Nanobody mutations against a plant helical repeat protein

The target was a tetratricopeptide-like helical domain protein from Pentapetalae: MFGKGQGMTMGTFDTLLLAFDMDQRVDEAQSFWNMILHTHERSISRRLFSRMISIYAHHNMPHHIIEVFADMEELGVKPDEDTTRKVARAFKNVGETEKQQLVLDKYLSEWKYIHFKGERVRVRRKYSWNDD

The starting binder was a 124-residue nanobody: QVQLVESGGGLVQAGGSLRLSCAASRRNFFMSAVAWFRQAPGKEREFVAKILTSSGRTTYGDSVKGRFTISRDKGKNTVYLQMDSLKPEDTAVYYCAAREVLFTIIGEDQDFYWGQGTQVTVSS

Predicted complex (target, then binder):
């Protein structure tokens, strides 16, 4: 199965990624993930992002976690609580403690940061945005 | 605090090629996306190309599609714009812009860091 990710479901992709992880084949999981990213123009599910971040966390690869998270943000996919905590830990592991706190604040806090008159200020997150 | 540095601009004959580079001044600048824009005198800034820095997905403006290629060297944390088959109408100041992970604001799309620009001049 290579170069032919079309026609497969996101659940099938998740199962294959998990199988690679369980077999300690991180390089193959990574190659398969890159194929999924390049060949699927529809939104990649939160489940798959969470899967890859979990794989990289399992193998202590914090820079790779940050890279997957960067794509997640650019594609508008919000992390769940477990994924957010793994990303926060990844930032701590690379020595970026300010970014560690920022990711927790952005995705887990009742507060969010906005720019107001050129300054970052904290505002209360409204309850209606909690589903997004 | 973070500066994007463009390089590779210059004067070139029509039909020629140039390669622009964009690098961040800070090593731990985790870019999520990098884009090139250009502005000719008296004209509005025009989108040229964008790359998602991890996945490598690219998007191009219609006027440059098929002639320009955006790419990234992960080892150097550098983004390139290869410009082939250059035309006089490609003459402009080219700007690199980057978005850092986590650096967003609600309701505005102005979370880019901008370089100072590099001049590209294509003579006929």
């Amino acid at each position: 199965m290579f170069g032919k990710g079309q026609g497969m479901t996101m659940g099938t992709f998740d199962t294959l990624l998990l199988a690679f992880d369980m077999d300690q084949r991180v390089d193959e999981a990574q190659s398969f993930w890159n194929m999924i990213l390049h060949t699927h123009e529809r939104s990649i599910s939160r489940r798959l992002f969470s899967r890859m971040i979990s794989i990289y966390a399992h193998h202590n690869m914090p820079h790779h976690i940050i890279e997957v998270f960067a794509d997640m943000e650019e594609l508008g996919v919000k992390p769940d609580e477990d994924t957010t905590r793994k990303v926060a830990r990844a930032f701590k592991n690379v020595g970026e403690t300010e970014k560690q706190q920022l990711v927790l604040d952005k995705y887990l806090s009742e507060w969010k940061y906005i720019h107001f008159k050129g300054e970052r200020v904290r505002v209360r997150r409204k309850y209606s945005w909690n589903d997004d | 605090q973070v500066q994007l540095v463009e390089s590779g601009g210059g004067l070139v004959q029509a039909g020629g090629s140039l390669r622009l580079s964009c690098a961040a001044s800070r090593r731990n600048f985790f870019m999520s996306a990098v884009a090139w824009f250009r502005q000719a005198p008296g004209k509005e800034r025009e989108f040229v190309a964008k790359i998602l820095t991890s996945s490598g997905r690219t998007t191009y403006g219609d006027s440059v599609k098929g002639r320009f290629t955006i790419s990234r060297d992960k080892g150097k944390n550098t983004v390139y714009l290869q410009m082939d088959s250059l035309k006089p109408e490609d003459t402009a100041v080219y700007y690199c812009a980057a978005r850092e992970v986590l650096f967003t604001i609600i309701g505005e799309d102005q979370d880019f860091y901008w370089g100072q620009g590099t001049q590209v001049t294509v003579s006929s």

The site lay mostly on helices. The target's Phe69, Phe91 and Val103 formed a nonpolar patch, with acidic Asp71, Glu73 and Glu74 and basic Lys99 and Lys106 nearby. The binder's CDR3 loop set Val101 and Leu102 on that patch and made salt bridges from Arg99 to target Glu74 and from Glu100 to target Lys99. CDR1 and CDR2 also met Glu74.

All structures and binding effects described here were computed, not measured. Numbering runs sequentially along each chain and follows no antibody scheme.

The first candidate, Asn28→Gly in CDR1 with Glu100→Gln in CDR3, scored below the starting design. Asn28 had only grazed target Glu96, whereas Glu100 had paired with target Lys99. Losing that charge pair was a plausible cause, but glycine could also have loosened CDR1, and the complex could not be modelled reliably.

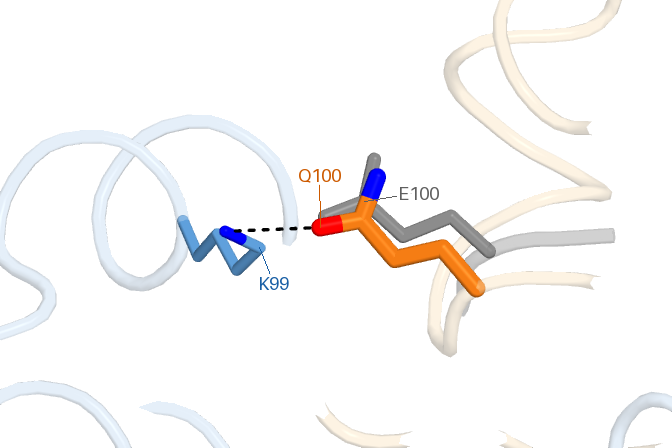
Glu100→Gln beside target Lys99, with the old side chain gray, the new one orange and target residues blue. These views use one predicted model apiece and draw its polar contacts as dashes; the text follows the consensus of the predictions, so the two can differ.

Phe30→Leu in CDR1 was a predicted gain and became the best design so far. The phenylalanine had rested against target His63, Ile66 and Glu96. Leucine kept Glu96 and reached target Lys99, while binder Val101 gained contact with target Phe69. The smaller side chain may have let the loops settle more closely.

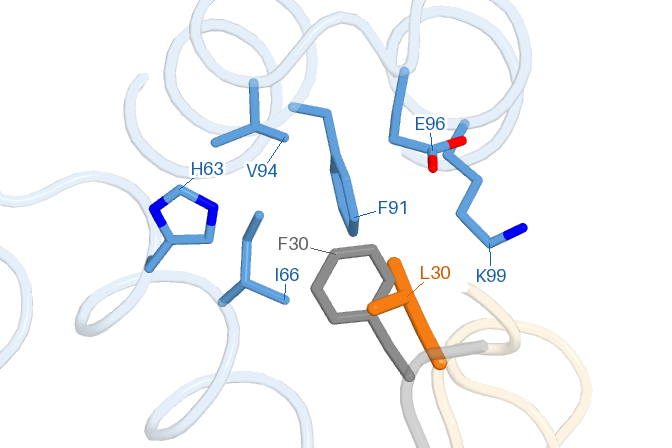
Phe30→Leu among target His63, Ile66, Glu96 and Lys99.

Ala33→Ser in CDR1 gave a poorer predicted binder. Alanine's packing against target Glu74 gave way to a hydrogen bond, and although CDR3 added contacts, binder Leu52 lost target Leu75. A new hydrogen bond does not always repay the cost of taking polar groups out of water.

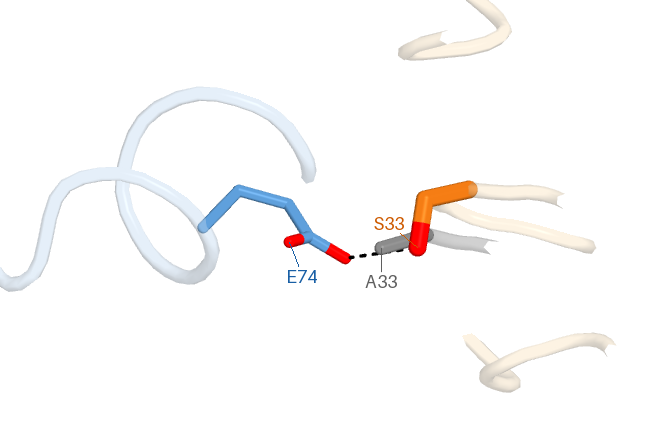
Ala33→Ser beside target Glu74.

With Thr104→Leu in CDR3, the candidate scored far below the best design so far. Threonine had lain against target Glu73 and Glu74, with a hydrogen bond to Glu74 and a backbone hydrogen bond to target Lys106. No dependable structure emerged, but a larger side chain without a hydroxyl probably suited these acidic neighbours poorly.

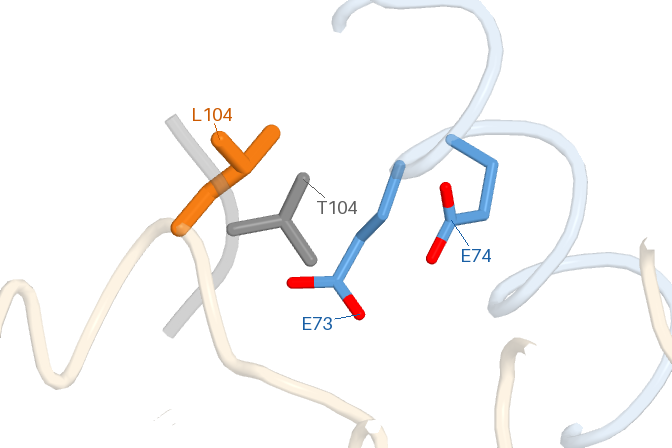
Thr104→Leu beside target Glu73 and Glu74.

Ser32→Lys in CDR1 and Lys50→Arg in CDR2 together brought a large predicted loss. Ser32 had sat against target Ala70 and hydrogen-bonded to target Glu74, which Lys50 only brushed. Positive charge might seem to suit an acidic surface, yet there may have been no room for the larger side chains. The binder's placement became uncertain, and neither mutation was tested alone.

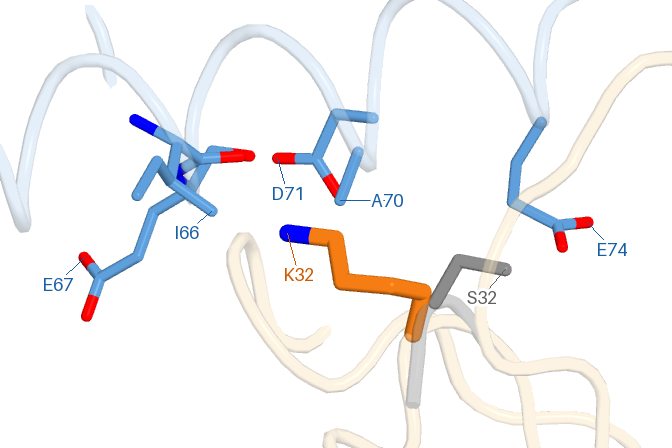
Ser32→Lys, laid onto the earlier design's pose, near target Glu67, Ala70, Asp71 and Glu74.

The candidate carrying Arg57→Ser in CDR2 was expected to be a much weaker binder. Arginine had leaned on target Leu75, and its long side chain offers nonpolar surface as well as charge. Serine was probably too short to replace that contact, though no trustworthy model of the complex was obtained.

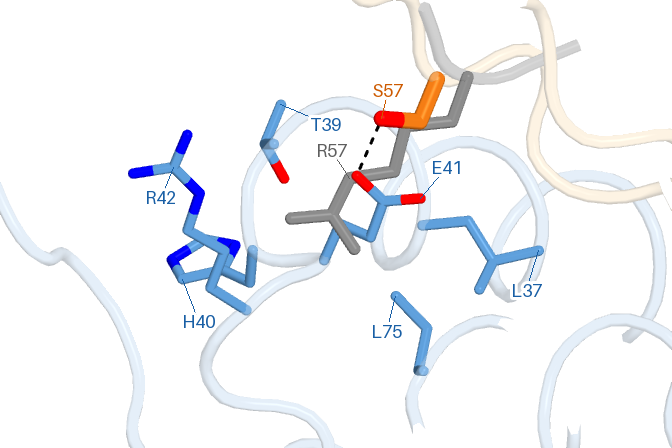
Arg57→Ser near target Leu37, His40, Glu41, Arg42 and Leu75.

Thr58→Asp, also in CDR2, scored far below the best design so far. Neither side chain held a steady contact with the target, so direct contacts did not explain the result. Elsewhere, binder Ser55 lost a backbone hydrogen bond to target His38 and binder Val101 traded target Ala70 for Ile66, suggesting a shift in how the nanobody sat.

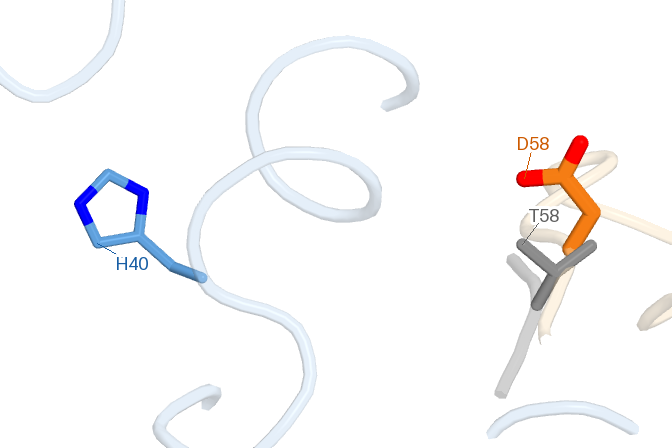
Thr58→Asp with target His40.

Ser55→Asp in CDR2 made a much poorer predicted binder. Serine had touched target Leu37 and formed backbone hydrogen bonds to target His38 and Asp71. The variant could not be placed with confidence, but repulsion between the new carboxylate and Asp71 was a likely cause.

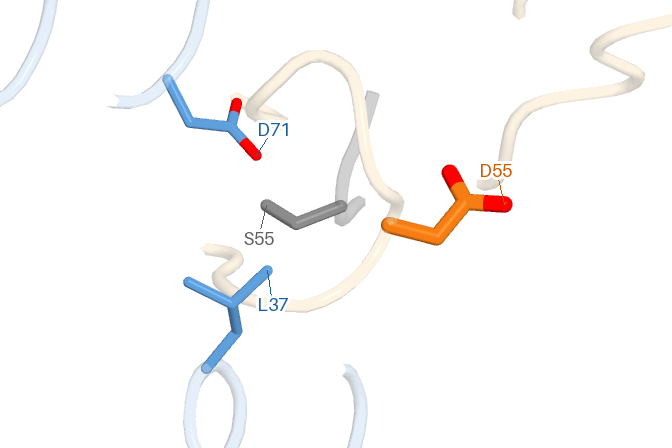
Ser55→Asp beside target Leu37 and Asp71.

Two CDR3 mutations, Val101→Asn and Ile106→Glu, produced a large predicted loss. The valine had packed against target Phe69 and Ala70, and the isoleucine against target Gly76. Both mutations put polar groups where hydrocarbon had met the target, so either could have been responsible. The new contacts remained unresolved.

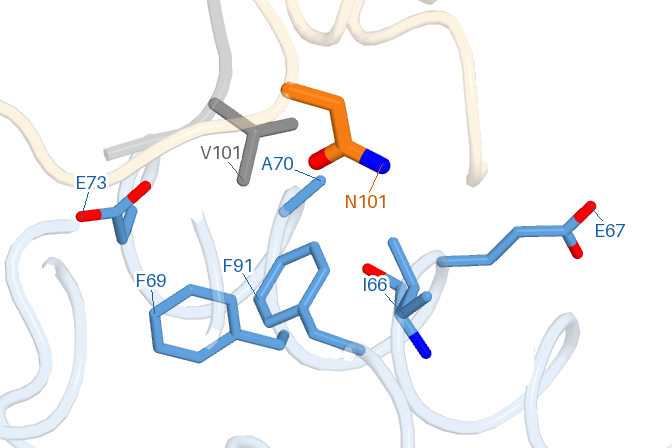
Val101→Asn, laid onto the earlier design's pose, near target Phe69, Ala70 and Phe91.

Leu102→Met in CDR3 scored far below the best design so far. Methionine kept leucine's contacts with target Phe69, Phe91, Lys99 and Val103, and added the target's own Leu102. However, its backbone hydrogen bond to target Lys106 disappeared, as did one from binder Ser55 to target Asp71. The longer chain may have fitted only by displacing the binder's backbone.

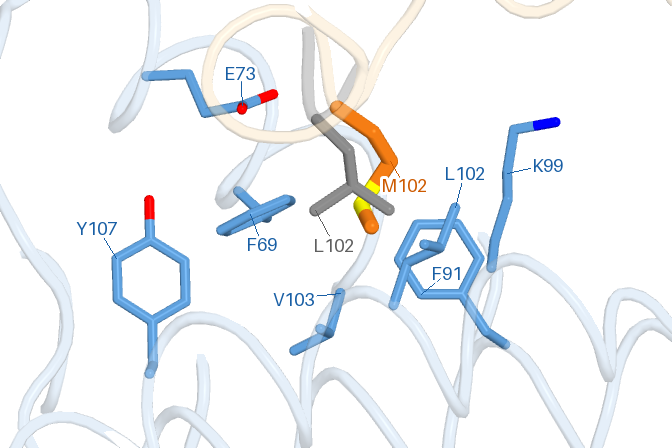
Binder Leu102→Met among target Phe69, Phe91, Lys99, Leu102 and Val103.

Arg57→Ile with Leu102→Val gave a better predicted binder, and both were carried forward. Ile57 lay against target Leu37 and Glu41 in place of Leu75. Val102 exchanged target Phe69 for target Leu102 and kept the backbone hydrogen bond to target Glu73, while binder Val101 gained one to target Lys99. Compact, branched side chains may have suited both spots, but their contributions could not be separated.

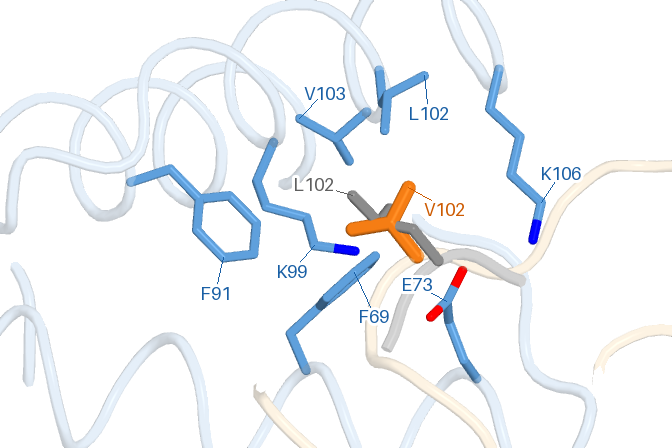
Binder Leu102→Val among target Phe69, Glu73, Phe91, Leu102 and Val103.

Ile57→Lys was a predicted loss against this new best. Lysine stayed against target Glu41 but gave up target Leu37, and binder Ser55 lost a hydrogen bond to target Asp71. No salt bridge to Glu41 appeared, so the charge apparently did not make up for isoleucine's nonpolar packing.

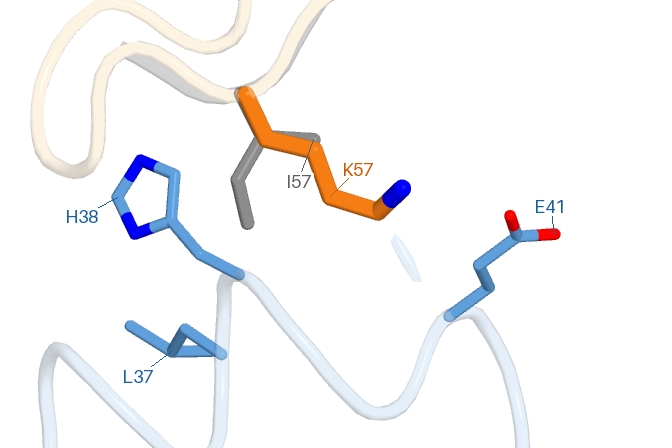
Ile57→Lys near target Leu37, His38 and Glu41, with the old binder laid onto the new pose.

Ser54→Ala in CDR2 with Phe103→Ala in CDR3 scored about level with the best design so far and was not kept. Ala54 touched target Glu67 as serine had. Phe103 had covered target Glu73 and Glu74 and made a backbone hydrogen bond to target Lys106, whereas Ala103 only skimmed Glu73 and Lys106. Unless the effects cancelled, neither the hydroxyl nor the ring contributed much.

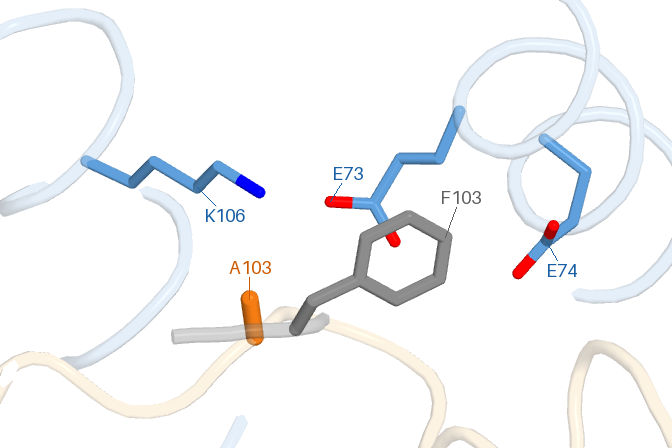
Phe103→Ala beside target Glu73, Glu74 and Lys106.

Ala33→Ser, tried again with Ile57 and Val102 present, left the prediction essentially unchanged, and alanine stayed. This time serine both packed against target Glu74 and hydrogen-bonded to it. The mutation's effect seemed to depend on its surroundings, but the extra bond brought no advantage in either setting.

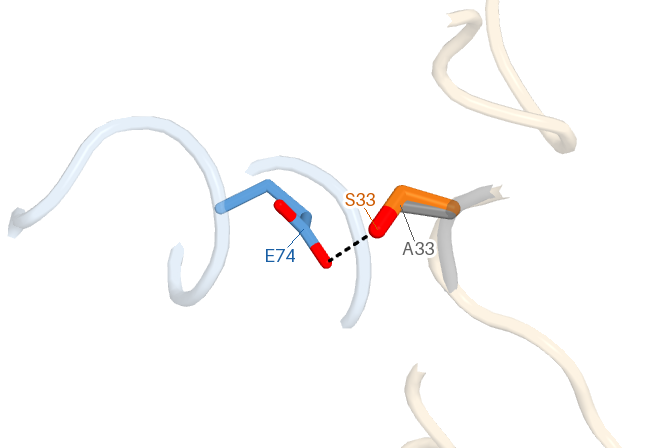
Ala33→Ser next to target Glu74.

The candidate combining Met31→Thr in CDR1 with Phe103→Ala was expected to be a stronger binder and became the best design so far. Position 31 had no steady target contact before or after, and Ala103 retained only the backbone hydrogen bond to target Lys106. Binder Phe29, however, gained contacts with target His63, Val94 and Glu96. Thr31 may have reshaped CDR1 to allow this, although it was never tested alone.

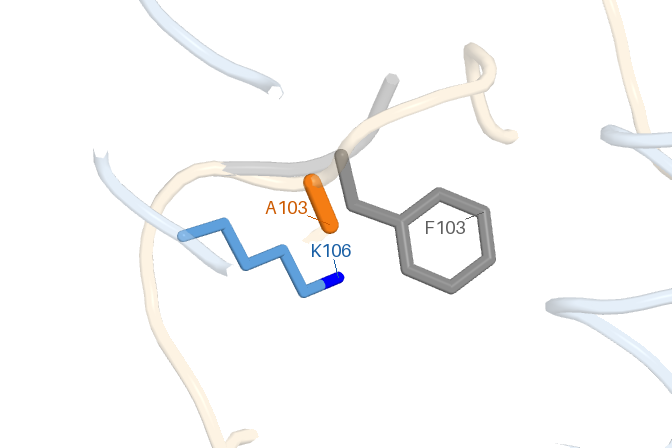
Phe103→Ala beside target Lys106, with the old binder laid onto the new pose.

Leu52→Ala in CDR2 scored below that design. Leucine had spanned target Glu74 and Leu75, while alanine scarcely reached target Asp71, and binder Thr59 lost its hydrogen bond to target Arg42. Shortening the side chain probably left a gap beneath CDR2.

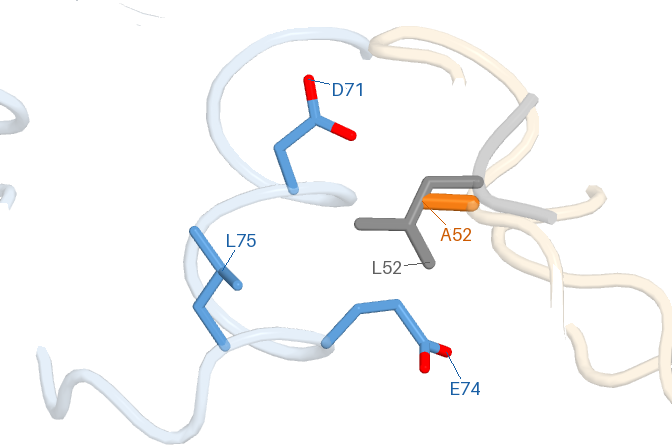
Leu52→Ala near target Asp71, Glu74 and Leu75.

Arg99→Asn with Val101→Asn in CDR3 was a large predicted loss. Arginine had formed a salt bridge with target Glu74, and valine had nestled against target Phe69, Ala70 and Phe91. Asparagine supplies neither a positive charge nor a comparable nonpolar surface, so both mutations may have hurt. No reliable binding arrangement was found.

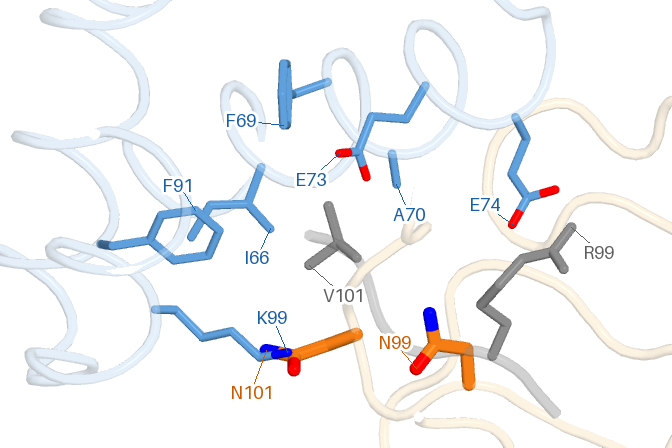
Val101→Asn and Arg99→Asn, laid onto the earlier design's pose, near target Phe69, Ala70, Glu74 and Phe91.

The best design overall carried Phe30→Leu, Met31→Thr, Arg57→Ile, Leu102→Val and Phe103→Ala. It was a far better predicted binder than the start, with a confidently modelled interface.

Its sequence was: QVQLVESGGGLVQAGGSLRLSCAASRRNFLTSAVAWFRQAPGKEREFVAKILTSSGITTYGDSVKGRFTISRDKGKNTVYLQMDSLKPEDTAVYYCAAREVVATIIGEDQDFYWGQGTQVTVSS

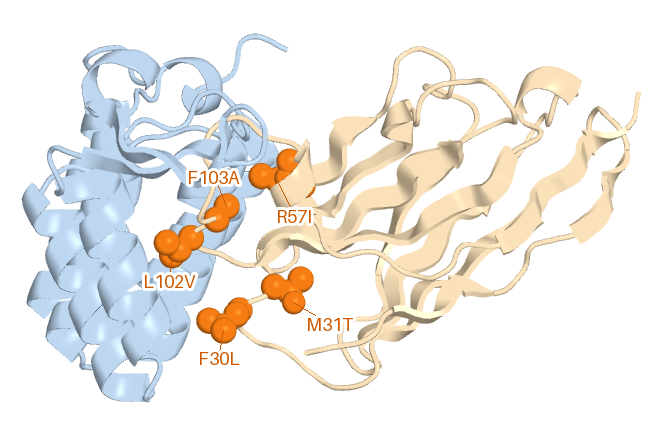
The final complex, with the target pale blue, the binder pale orange and side chains that differ from the start as orange spheres.

For this target, the predictions favored compact nonpolar side chains at binder positions 101 and 102, over the patch formed by target Phe69, Phe91 and Val103. Target Glu74 served as a polar anchor, with salt bridges from binder Lys50 and Arg99, a hydrogen bond from Ser32, and packing from Ala33 and Leu52. Binder Glu100 complemented target Lys99. Around this core, the favored design placed its Phe29 and Leu30 near target Glu96, and the nonpolar bulk of its Leu52 and Ile57 against target Leu75. Alanine sufficed at binder position 103, which bonded through the backbone.

On the binder, the predictions disfavored aspartate at 55 or 58, alanine at 52, serine or lysine at 57, methionine at 102 and leucine at 104. Less certainly, since the evidence came from paired mutations, they also argued against enlarging Ser32, making Val101 polar, or removing the charge from Arg99 or Glu100.